User: My target is bacterial 3,4-dihydroxy-2-butanone 4-phosphate synthase, and my binder is an 81-residue minibinder.

Target: MFDRIEDALEDLRQGRIVIVCDNEDRENEGDFVCLAELSSPEVINFMAKEGRGLICVPITKKLAEKLRLDPMIENNTDSHGTAFTVSIDHVETTTGISAFERSLTIRKMLDKKATGGDFKRPGHVFPLIANNGGVVERAGHTEAAVDLARLCGSPPAGVICEIMNEDGTMARVPDLKKLANKFDMRMITIADLIQYSLKHDSLVQKR

Starting binder: MSYAEKYGLEKYSDDYVELYYRVANFFLRRKDSKRAIRQFILKQDKYHARMMLDVLLVVAKRRGGGYEDLVELAEELLAAI

Computed backbone of the complex, before any changes:
């Protein structure tokens, strides 16, 4: 059974991680998600260790333009394509790979005065450009993370990590349930987030 | 054991081998993986492009059958850069 969106939002506001599954089937794949604003080194380390996937940072198109982070896949007619940008490290990092330095890079992206010149390329943080229409328009983890951040009252950027088993296979809902119980994490679906947004998010409502 | 040592890629720094191992696995799960890989590689400098392609070949070969088109793409791009 999946948790309520309201409870997941509260956990996110406290700097906690939630698990987001991309559909309601019992074999859903899931991502760890946290708010980019609250992506402490401890959170980044946890995601990398326990998720085993690539740390990505969903952002708005506006933030991508501000930091001059262009999509690598420019033809956007494919509804399956994730808008991947060049990877980055903040210029103050050394190697850029530690949880501390990835956290610094992510949090520096949100600095009001940040510019594209503040970041080295390539790096160890992977921005993803979310569809402006949010999860209602594209039901992906990229859009879900940005929408969740906005619904929390946080800058609309998140941090995600795909969750894999130790053997390299993708964790499915039974695996994700065990993980959620082990670490006392909320677990929600994108389908429920869409329903929540249709009822509660004035930015989703049509003009 | 480091990622570079584990996969026979000691000519590269371990932190980038690990990063590109995770990047390769990320792309291989996408339906449009060939186009995504090509576009990602074409935006890298030559050193990182070569490293990523070497890592992709390791990952593809370890997964076994079903990745022959991606192996061919990686070999094509290695010859071109």
């Amino acid at each position: 059974m999946f948790d309520r969106i309201e409870d997941a939002l509260e956990d996110l506001r406290q700097g906690r991680i939630v698990i987001v599954c991309d559909n309601e089937d019992r074999e859903n794949e899931g991502d760890f998600v946290c708010l980019a604003e609250l992506s402490s080194p401890e959170v980044i380390n946890f995601m990398a260790k326990e998720g085993r996937g690539l740390i990505c940072v969903p952002i708005t198109k506006k933030l991508a333009e501000k930091l001059r982070l262009d999509p690598m896949i420019e033809n956007n007619t494919d509804s399956h394509g994730t808008a991947f940008t060049v990877s980055i490290d903040h210029v103050e990092t050394t190697t850029g790979i530690s949880a501390f330095e990835r956290s610094l890079t992510i949090r520096k992206m949100l600095d009001k005065k940040a510019t594209g010149g503040d970041f080295k390329r390539p790096g160890h943080v992977f921005p993803l450009i979310a569809n402006n229409g949010g999860v209602v328009e594209r039901a992906g983890h990229t859009e879900a993370a940005v929408d969740l951040a906005r619904l929390c009252g946080s800058p609309p950027a998140g941090v995600i990590c795909e969750i894999m088993n130790e053997d390299g296979t993708m964790a499915r809902v039974p695996d994700l349930k065990k993980l959620a119980n082990k670490f006392d994490m909320r677990m929600i679906t994108i389908a429920d987030l869409i329903q929540y947004s249709l009822k509660h998010d004035s930015l989703v409502q049509k003009r | 054991m480091s990622y570079a040592e584990k996969y026979g890629l000691e000519k590269y720094s371990d932190d980038y081998v690990e990063l590109y191992y995770r990047v390769a696995n990320f792309f291989l799960r996408r339906k449009d993986s060939k186009r995504a890989i090509r576009q990602f590689i074409l935006k890298q400098d030559k050193y990182h492009a070569r490293m990523m392609l070497d890592v992709l070949l390791v990952v593809a070969k370890r997964r076994g059958g079903g990745y022959e088109d991606l192996v061919e793409l990686a070999e094509e791009l290695l010859a071109a850069i």

What is the site like?

Reply: It combines a hydrophobic patch, including target Leu54, Met72, Ile73, Phe84 and Phe126, with acidic residues such as target Glu29 and Glu162. Nothing here has been made or assayed, so all structures and binding effects are predictions.

User: What is the effect of swapping binder Arg22 to Tyr and Arg35 to Lys?

Reply: Negative, as predicted. Arg22, in helix 2, hydrogen-bonds to the backbone of target Ala48 and Gly53, while Arg35, in helix 3, only grazes the target. The candidate has no reliable pose, perhaps because tyrosine cannot reproduce those bonds.

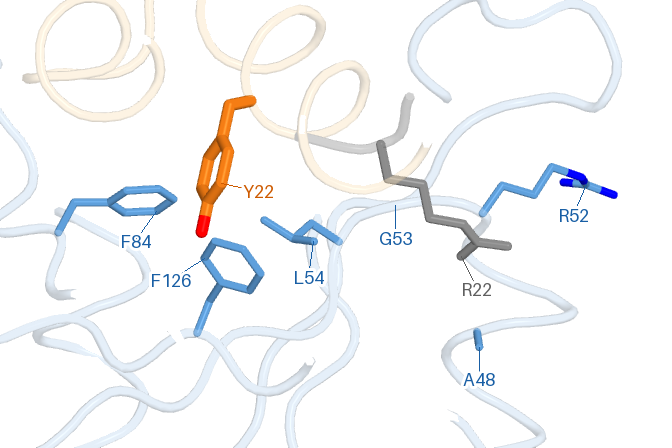
Arg22 to Tyr, overlaid on the earlier pose near target Ala48 and Gly53, with the old side chain gray, the new orange and target residues blue. The close-ups each come from a single predicted structure, whose polar contacts are dashed; only those that persist from model to model count as bonds in the text.

User: What happens with Phe27 to Met and His48 to Gly?

Reply: Predicted binding falls sharply. Phe27, in helix 2, rests on target Phe84, and His48, in helix 4, on target Pro122. No convincing pose remains, and either lost ring could be responsible.

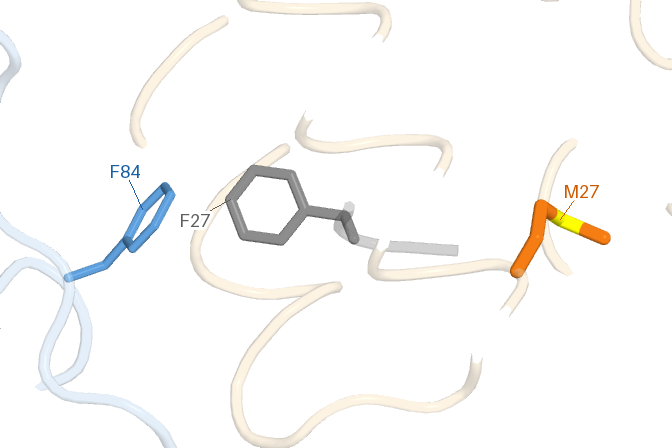
Phe27 to Met, overlaid on the earlier pose beside target Phe84.

User: Would skipping Arg22 to Ile mean missing a better binder?

Reply: No, predicted binding declines steeply, with no dependable pose. Isolating this swap suggests that arginine's reach and hydrogen bonds to the target backbone matter, since isoleucine offers neither.

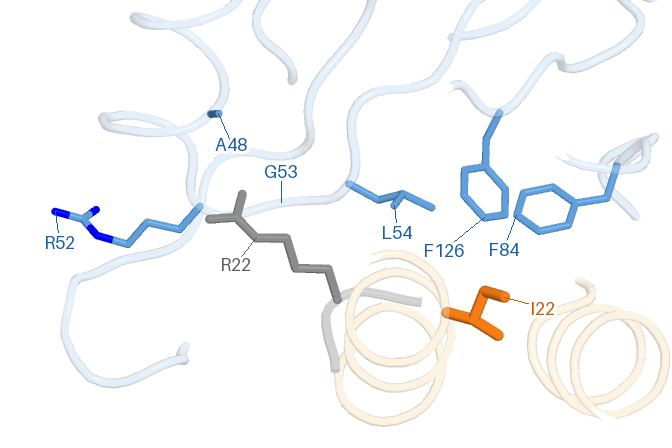
Arg22 to Ile, overlaid on the earlier pose near target Ala48, Gly53 and Leu54.

User: Do Tyr20 to Phe and Phe40 to Arg improve or spoil binding?

Reply: They spoil it badly in the model, leaving the pose uncertain. Tyr20, in helix 2, has no consistent target contact, whereas Phe40, in helix 3, nestles against target Met72, Phe84 and Phe126.

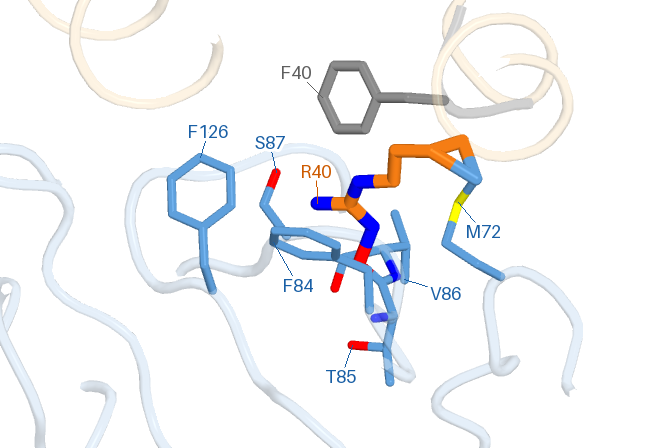
Phe40 to Arg, with target Met72, Phe84 and Phe126.

User: What is the effect of Phe40 to Arg alone?

Reply: Strongly negative, by prediction. This swap is enough to unsettle the pose, probably because it puts a charge into a hydrophobic patch.

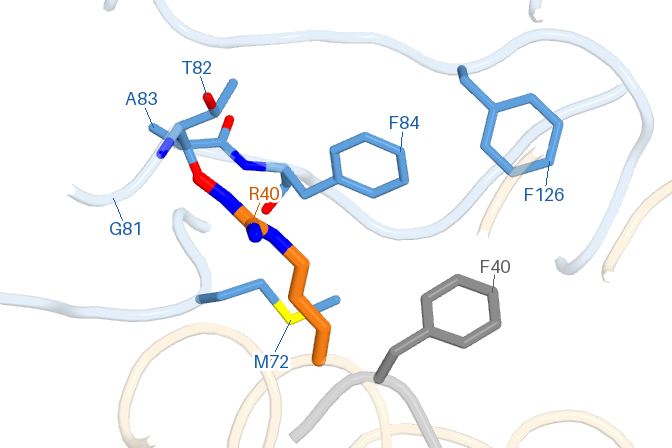
Phe40 to Arg, near target Met72, Thr82 and Phe84.

User: What happens with Ala36 to Gln and His48 to Gly?

Reply: Computed binding decreases, and the pose is unreliable. Ala36, in helix 3, sits against target Ile73. Glutamine may crowd it, but glycine also removes the ring touching target Pro122, so the cause is unresolved.

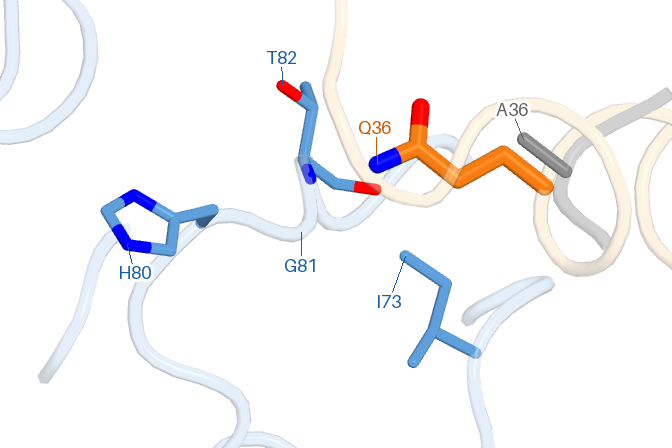
Ala36 to Gln, near target Ile73 and His80.

User: Would skipping Tyr16 to Asn with Arg29 to Leu cost me a better binder?

Reply: No, predicted binding is about the same. Both lie in helix 2. Asn16 only brushes target His124, where tyrosine packs. Leu29 gives up the salt bridge to target Glu162 but still touches target Met164 and Met170, suggesting that bridge is dispensable.

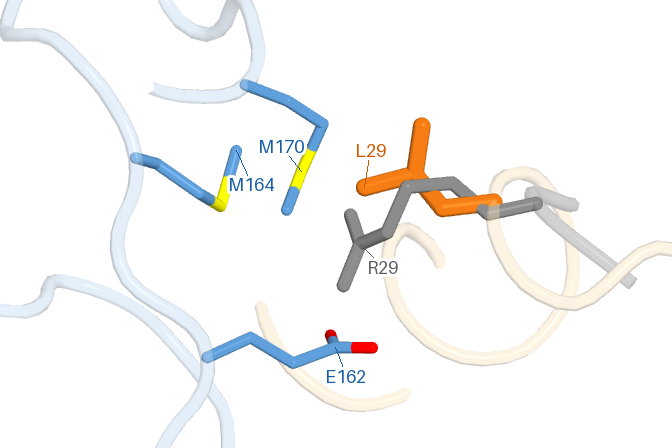
Arg29 to Leu, with target Glu162, Met164 and Met170.

User: Does Tyr16 to Ile improve or spoil it?

Reply: Neither, in the model. Isoleucine just skims target Ile97 and His124, so tyrosine's packing seems to contribute little.

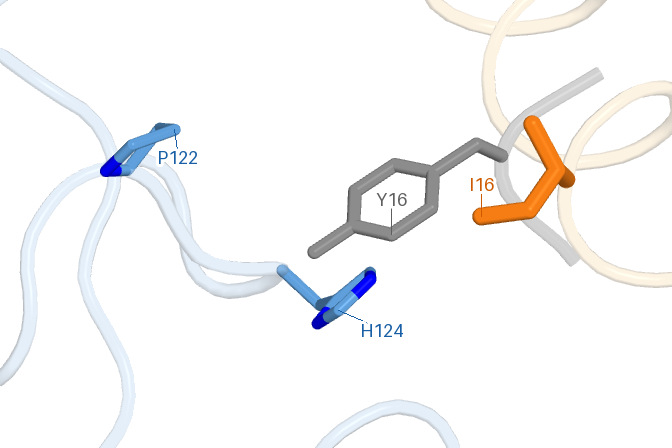
Tyr16 to Ile, near target Pro122 and His124.

User: What is the effect of Arg29 to Met and Phe40 to Leu?

Reply: Neutral, as computed. Met29 keeps target Met170 but loses the salt bridge. Leu40 keeps target Met72 and Phe84 but not Phe126, while binder Asn25 and Gln39 gain packing. A smaller hydrophobic side chain appears acceptable at 40.

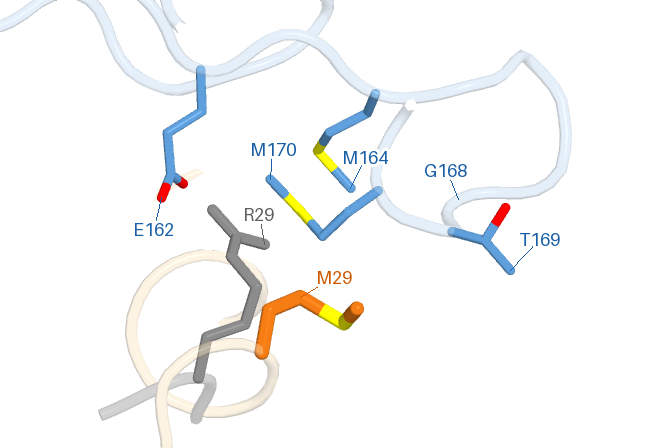
Arg29 to Met, with target Glu162, Met164 and Met170.

User: What happens with Gln44 to Val?

Reply: Predicted binding stays put. This loop position is peripheral: glutamine grazes target Met72 and Pro122, and valine grazes target Val86 and Pro122. New contacts elsewhere bring no evident benefit.

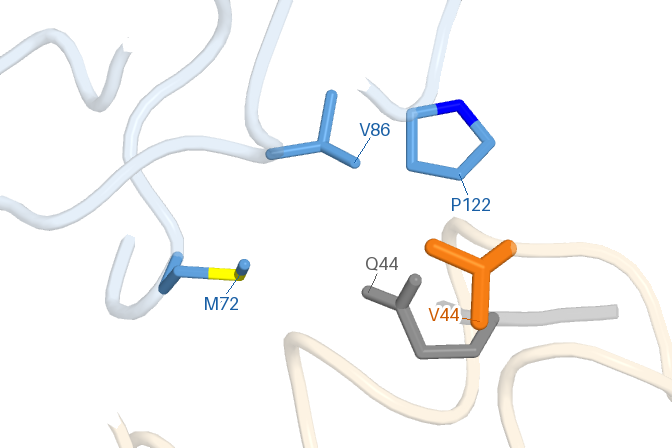
Gln44 to Val, near target Met72, Val86 and Pro122.

User: Would dropping Lys43 to Tyr mean missing a better binder?

Reply: No, it is expected to bind similarly. Lys43, in helix 3, hydrogen-bonds to the backbone of target Pro71 and touches target Met72. Tyrosine lies on target Val86 and Pro122 instead, apparently an even trade.

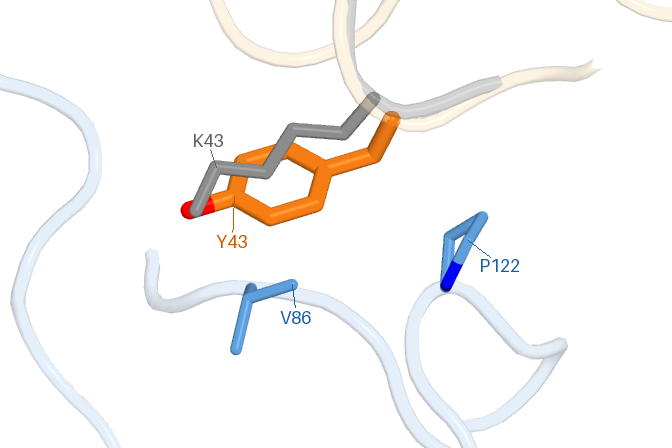
Lys43 to Tyr beside target Val86 and Pro122, with the old binder overlaid on the new pose.

User: Does Asp32 to Phe improve or spoil binding?

Reply: It improves predicted binding. Asp32, in the loop between helices 2 and 3, sits near the like charge of target Asp78. Phenylalanine packs against target Ile73 and Phe84, plausibly replacing repulsion with hydrophobic contact. This candidate displaces the starting design as the incumbent.

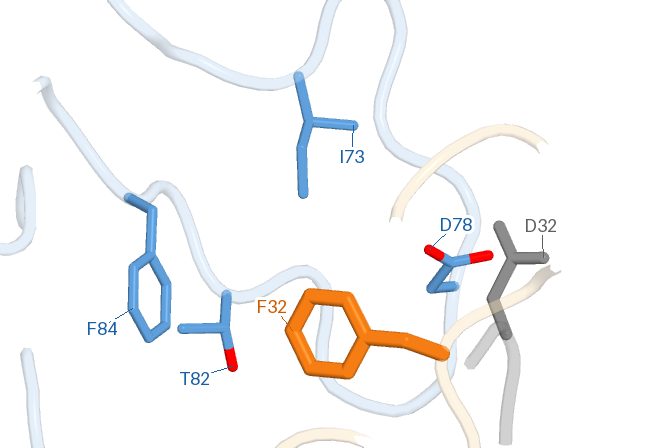
Asp32 to Phe, with target Ile73, Asp78 and Phe84.

User: What is the effect of adding Val23 to Ala and Lys31 to Arg?

Reply: Positive, by prediction, so both join the incumbent. Ala23, in helix 2, still touches target Leu54 and Phe126, and loop position 31 has no stable contact either way. Binder Phe26 now reaches target Leu128, perhaps through a closer fit, but neither swap can be credited alone.

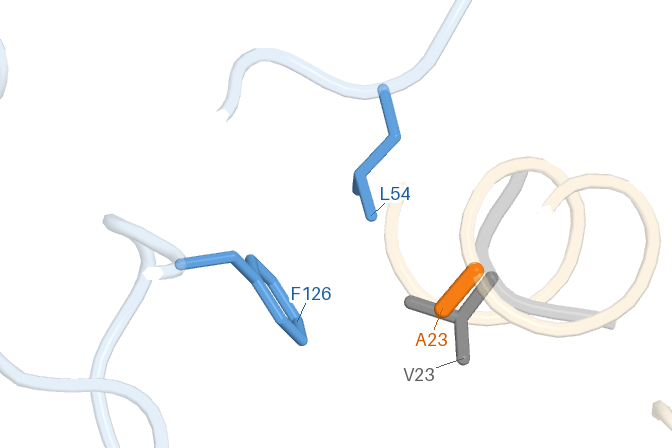
Val23 to Ala, with target Leu54 and Phe126.

User: What happens with Asp15 to Phe and Arg29 to Glu?

Reply: Modelled binding drops sharply, with no trustworthy pose. Asp15, in helix 2, touches target Ile97, and the incumbent's Arg29 pairs with target Glu29. Reversing that charge probably causes repulsion, though the bulk at 15 may also hurt.

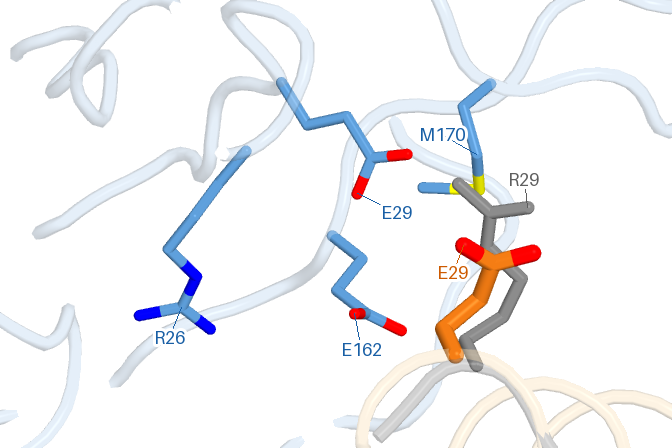
Arg29 to Glu, near target Arg26, Glu29 and Glu162.

User: Would skipping Phe26 to Arg with Arg29 to Val mean missing a better binder?

Reply: Yes, it is predicted to bind far better and becomes the incumbent. In helix 2, Arg26 retains phenylalanine's contacts with target Cys56, Phe84 and Glu162, loses target Leu54 and Leu128, and adds a salt bridge to that glutamate. Val29 keeps target Met170 but gives up target Glu29. The pose shifts: binder Asp15 hydrogen-bonds to target His124, while binder Ala23 loses its packing and Arg30 its bridge to target Glu162. The charge may be better placed at 26, though the swaps are not separated.

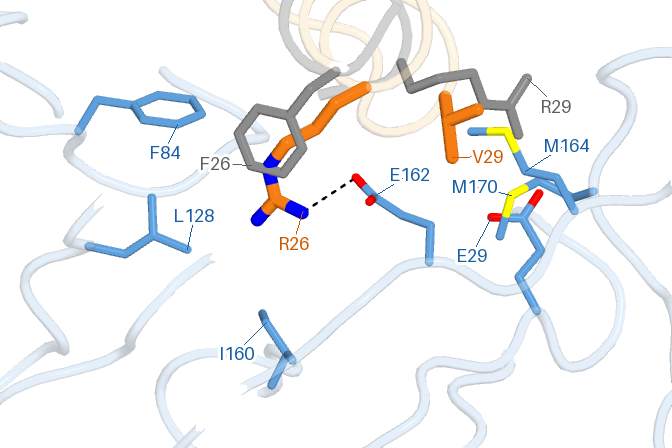
Phe26 to Arg and Arg29 to Val, with target Phe84, Glu162 and Met170.

User: Do Val29 to Arg and Ala36 to Gln improve or spoil it?

Reply: They greatly weaken predicted binding. Arg29 forms salt bridges with target Glu29 and Glu162, but Gln36 moves from target Ile73 to Glu74, and binder Arg30 loses its bonds to target Asp31 and His141. Those losses may outweigh the new bridges.

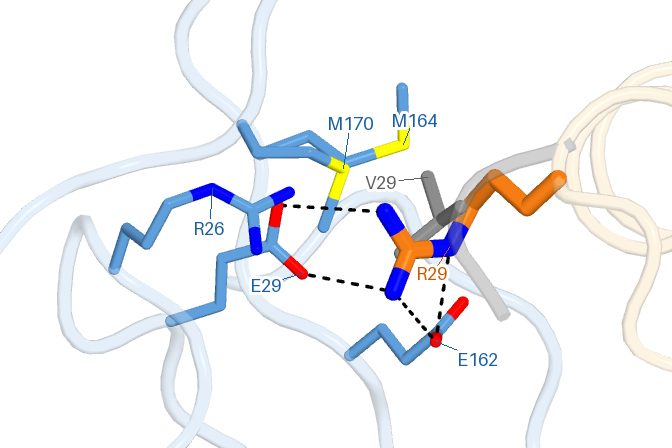
Val29 to Arg, with target Glu29, Glu162 and Met170.

User: What is the effect of Arg22 to Lys and Arg26 to Phe?

Reply: Strongly negative, as computed. Lys22 still touches target Gly53 and Leu54 but loses the backbone hydrogen bonds. Phe26 packs against target Thr82, Phe84 and Glu162 without a salt bridge. Either loss could explain the decline.

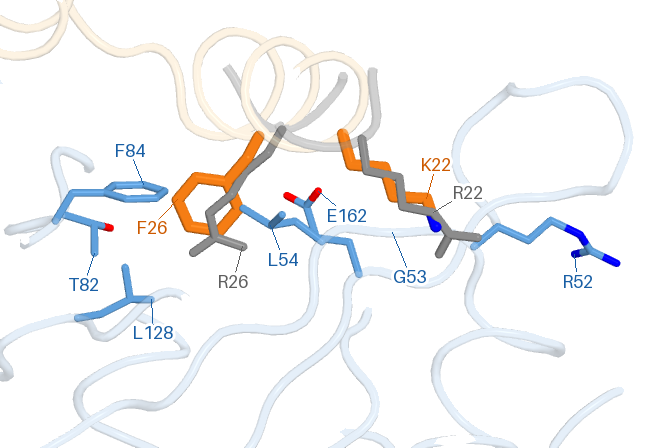
Arg26 to Phe and Arg22 to Lys, with target Gly53, Leu54, Phe84 and Glu162.

User: What happens with Ala23 to Phe and Phe40 to Asp?

Reply: Predicted binding falls steeply, and no credible pose emerges. Ala23 only grazes target Leu54, yet a ring there might crowd the interface. Asp40 would put a charge where phenylalanine meets target Met72, Ile73 and Phe84, echoing the result with arginine.

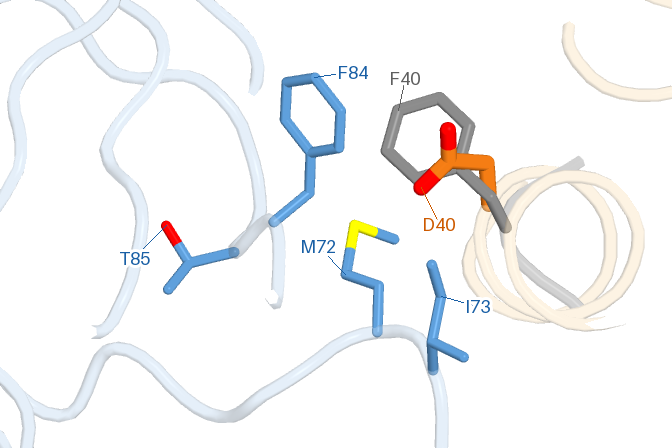
Phe40 to Asp, overlaid on the earlier pose near target Met72, Ile73 and Phe84.

User: Which design comes out best?

Reply: The incumbent carrying Val23 to Ala, Phe26 to Arg, Arg29 to Val, Lys31 to Arg and Asp32 to Phe. It is predicted to bind far better than the start, with a confidently modelled interface.

Final binder: MSYAEKYGLEKYSDDYVELYYRAANRFLVRRFSKRAIRQFILKQDKYHARMMLDVLLVVAKRRGGGYEDLVELAEELLAAI

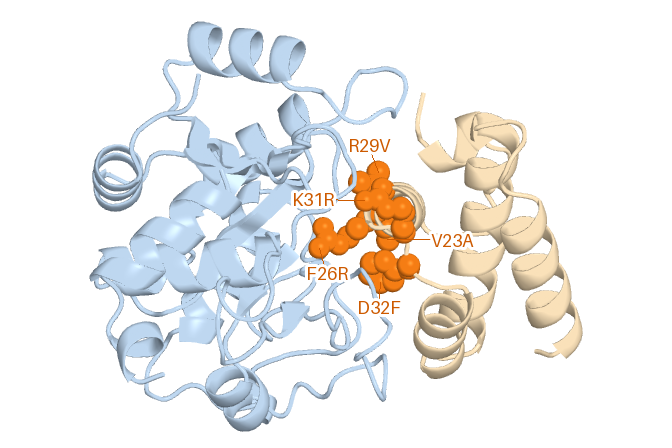
The final complex, with the target pale blue, the binder pale orange and the changed side chains as orange spheres.

User: What does this target want from a binder?

Reply: The predictions favor arginine at binder position 22, bonding to the backbone of target Ala48 and Gly53, and hydrophobic side chains at 32 and 40 against the patch around target Ile73 and Phe84. They also favor Arg26 facing target Glu162, together with a nonpolar residue at 29 on target Met170. Binder Arg30 and Arg31 meet target Asp31 and Asp25 in the final model, so positive charge seems to suit that region. Positions 16, 43 and 44 look tolerant.

The predictions argue against replacing Arg22, putting a charge at 40 or leaving an acid at 32. With less certainty, since these swaps come only in pairs, they favor keeping 23 and 36 small, retaining Phe27 and His48, and avoiding an acid at 29.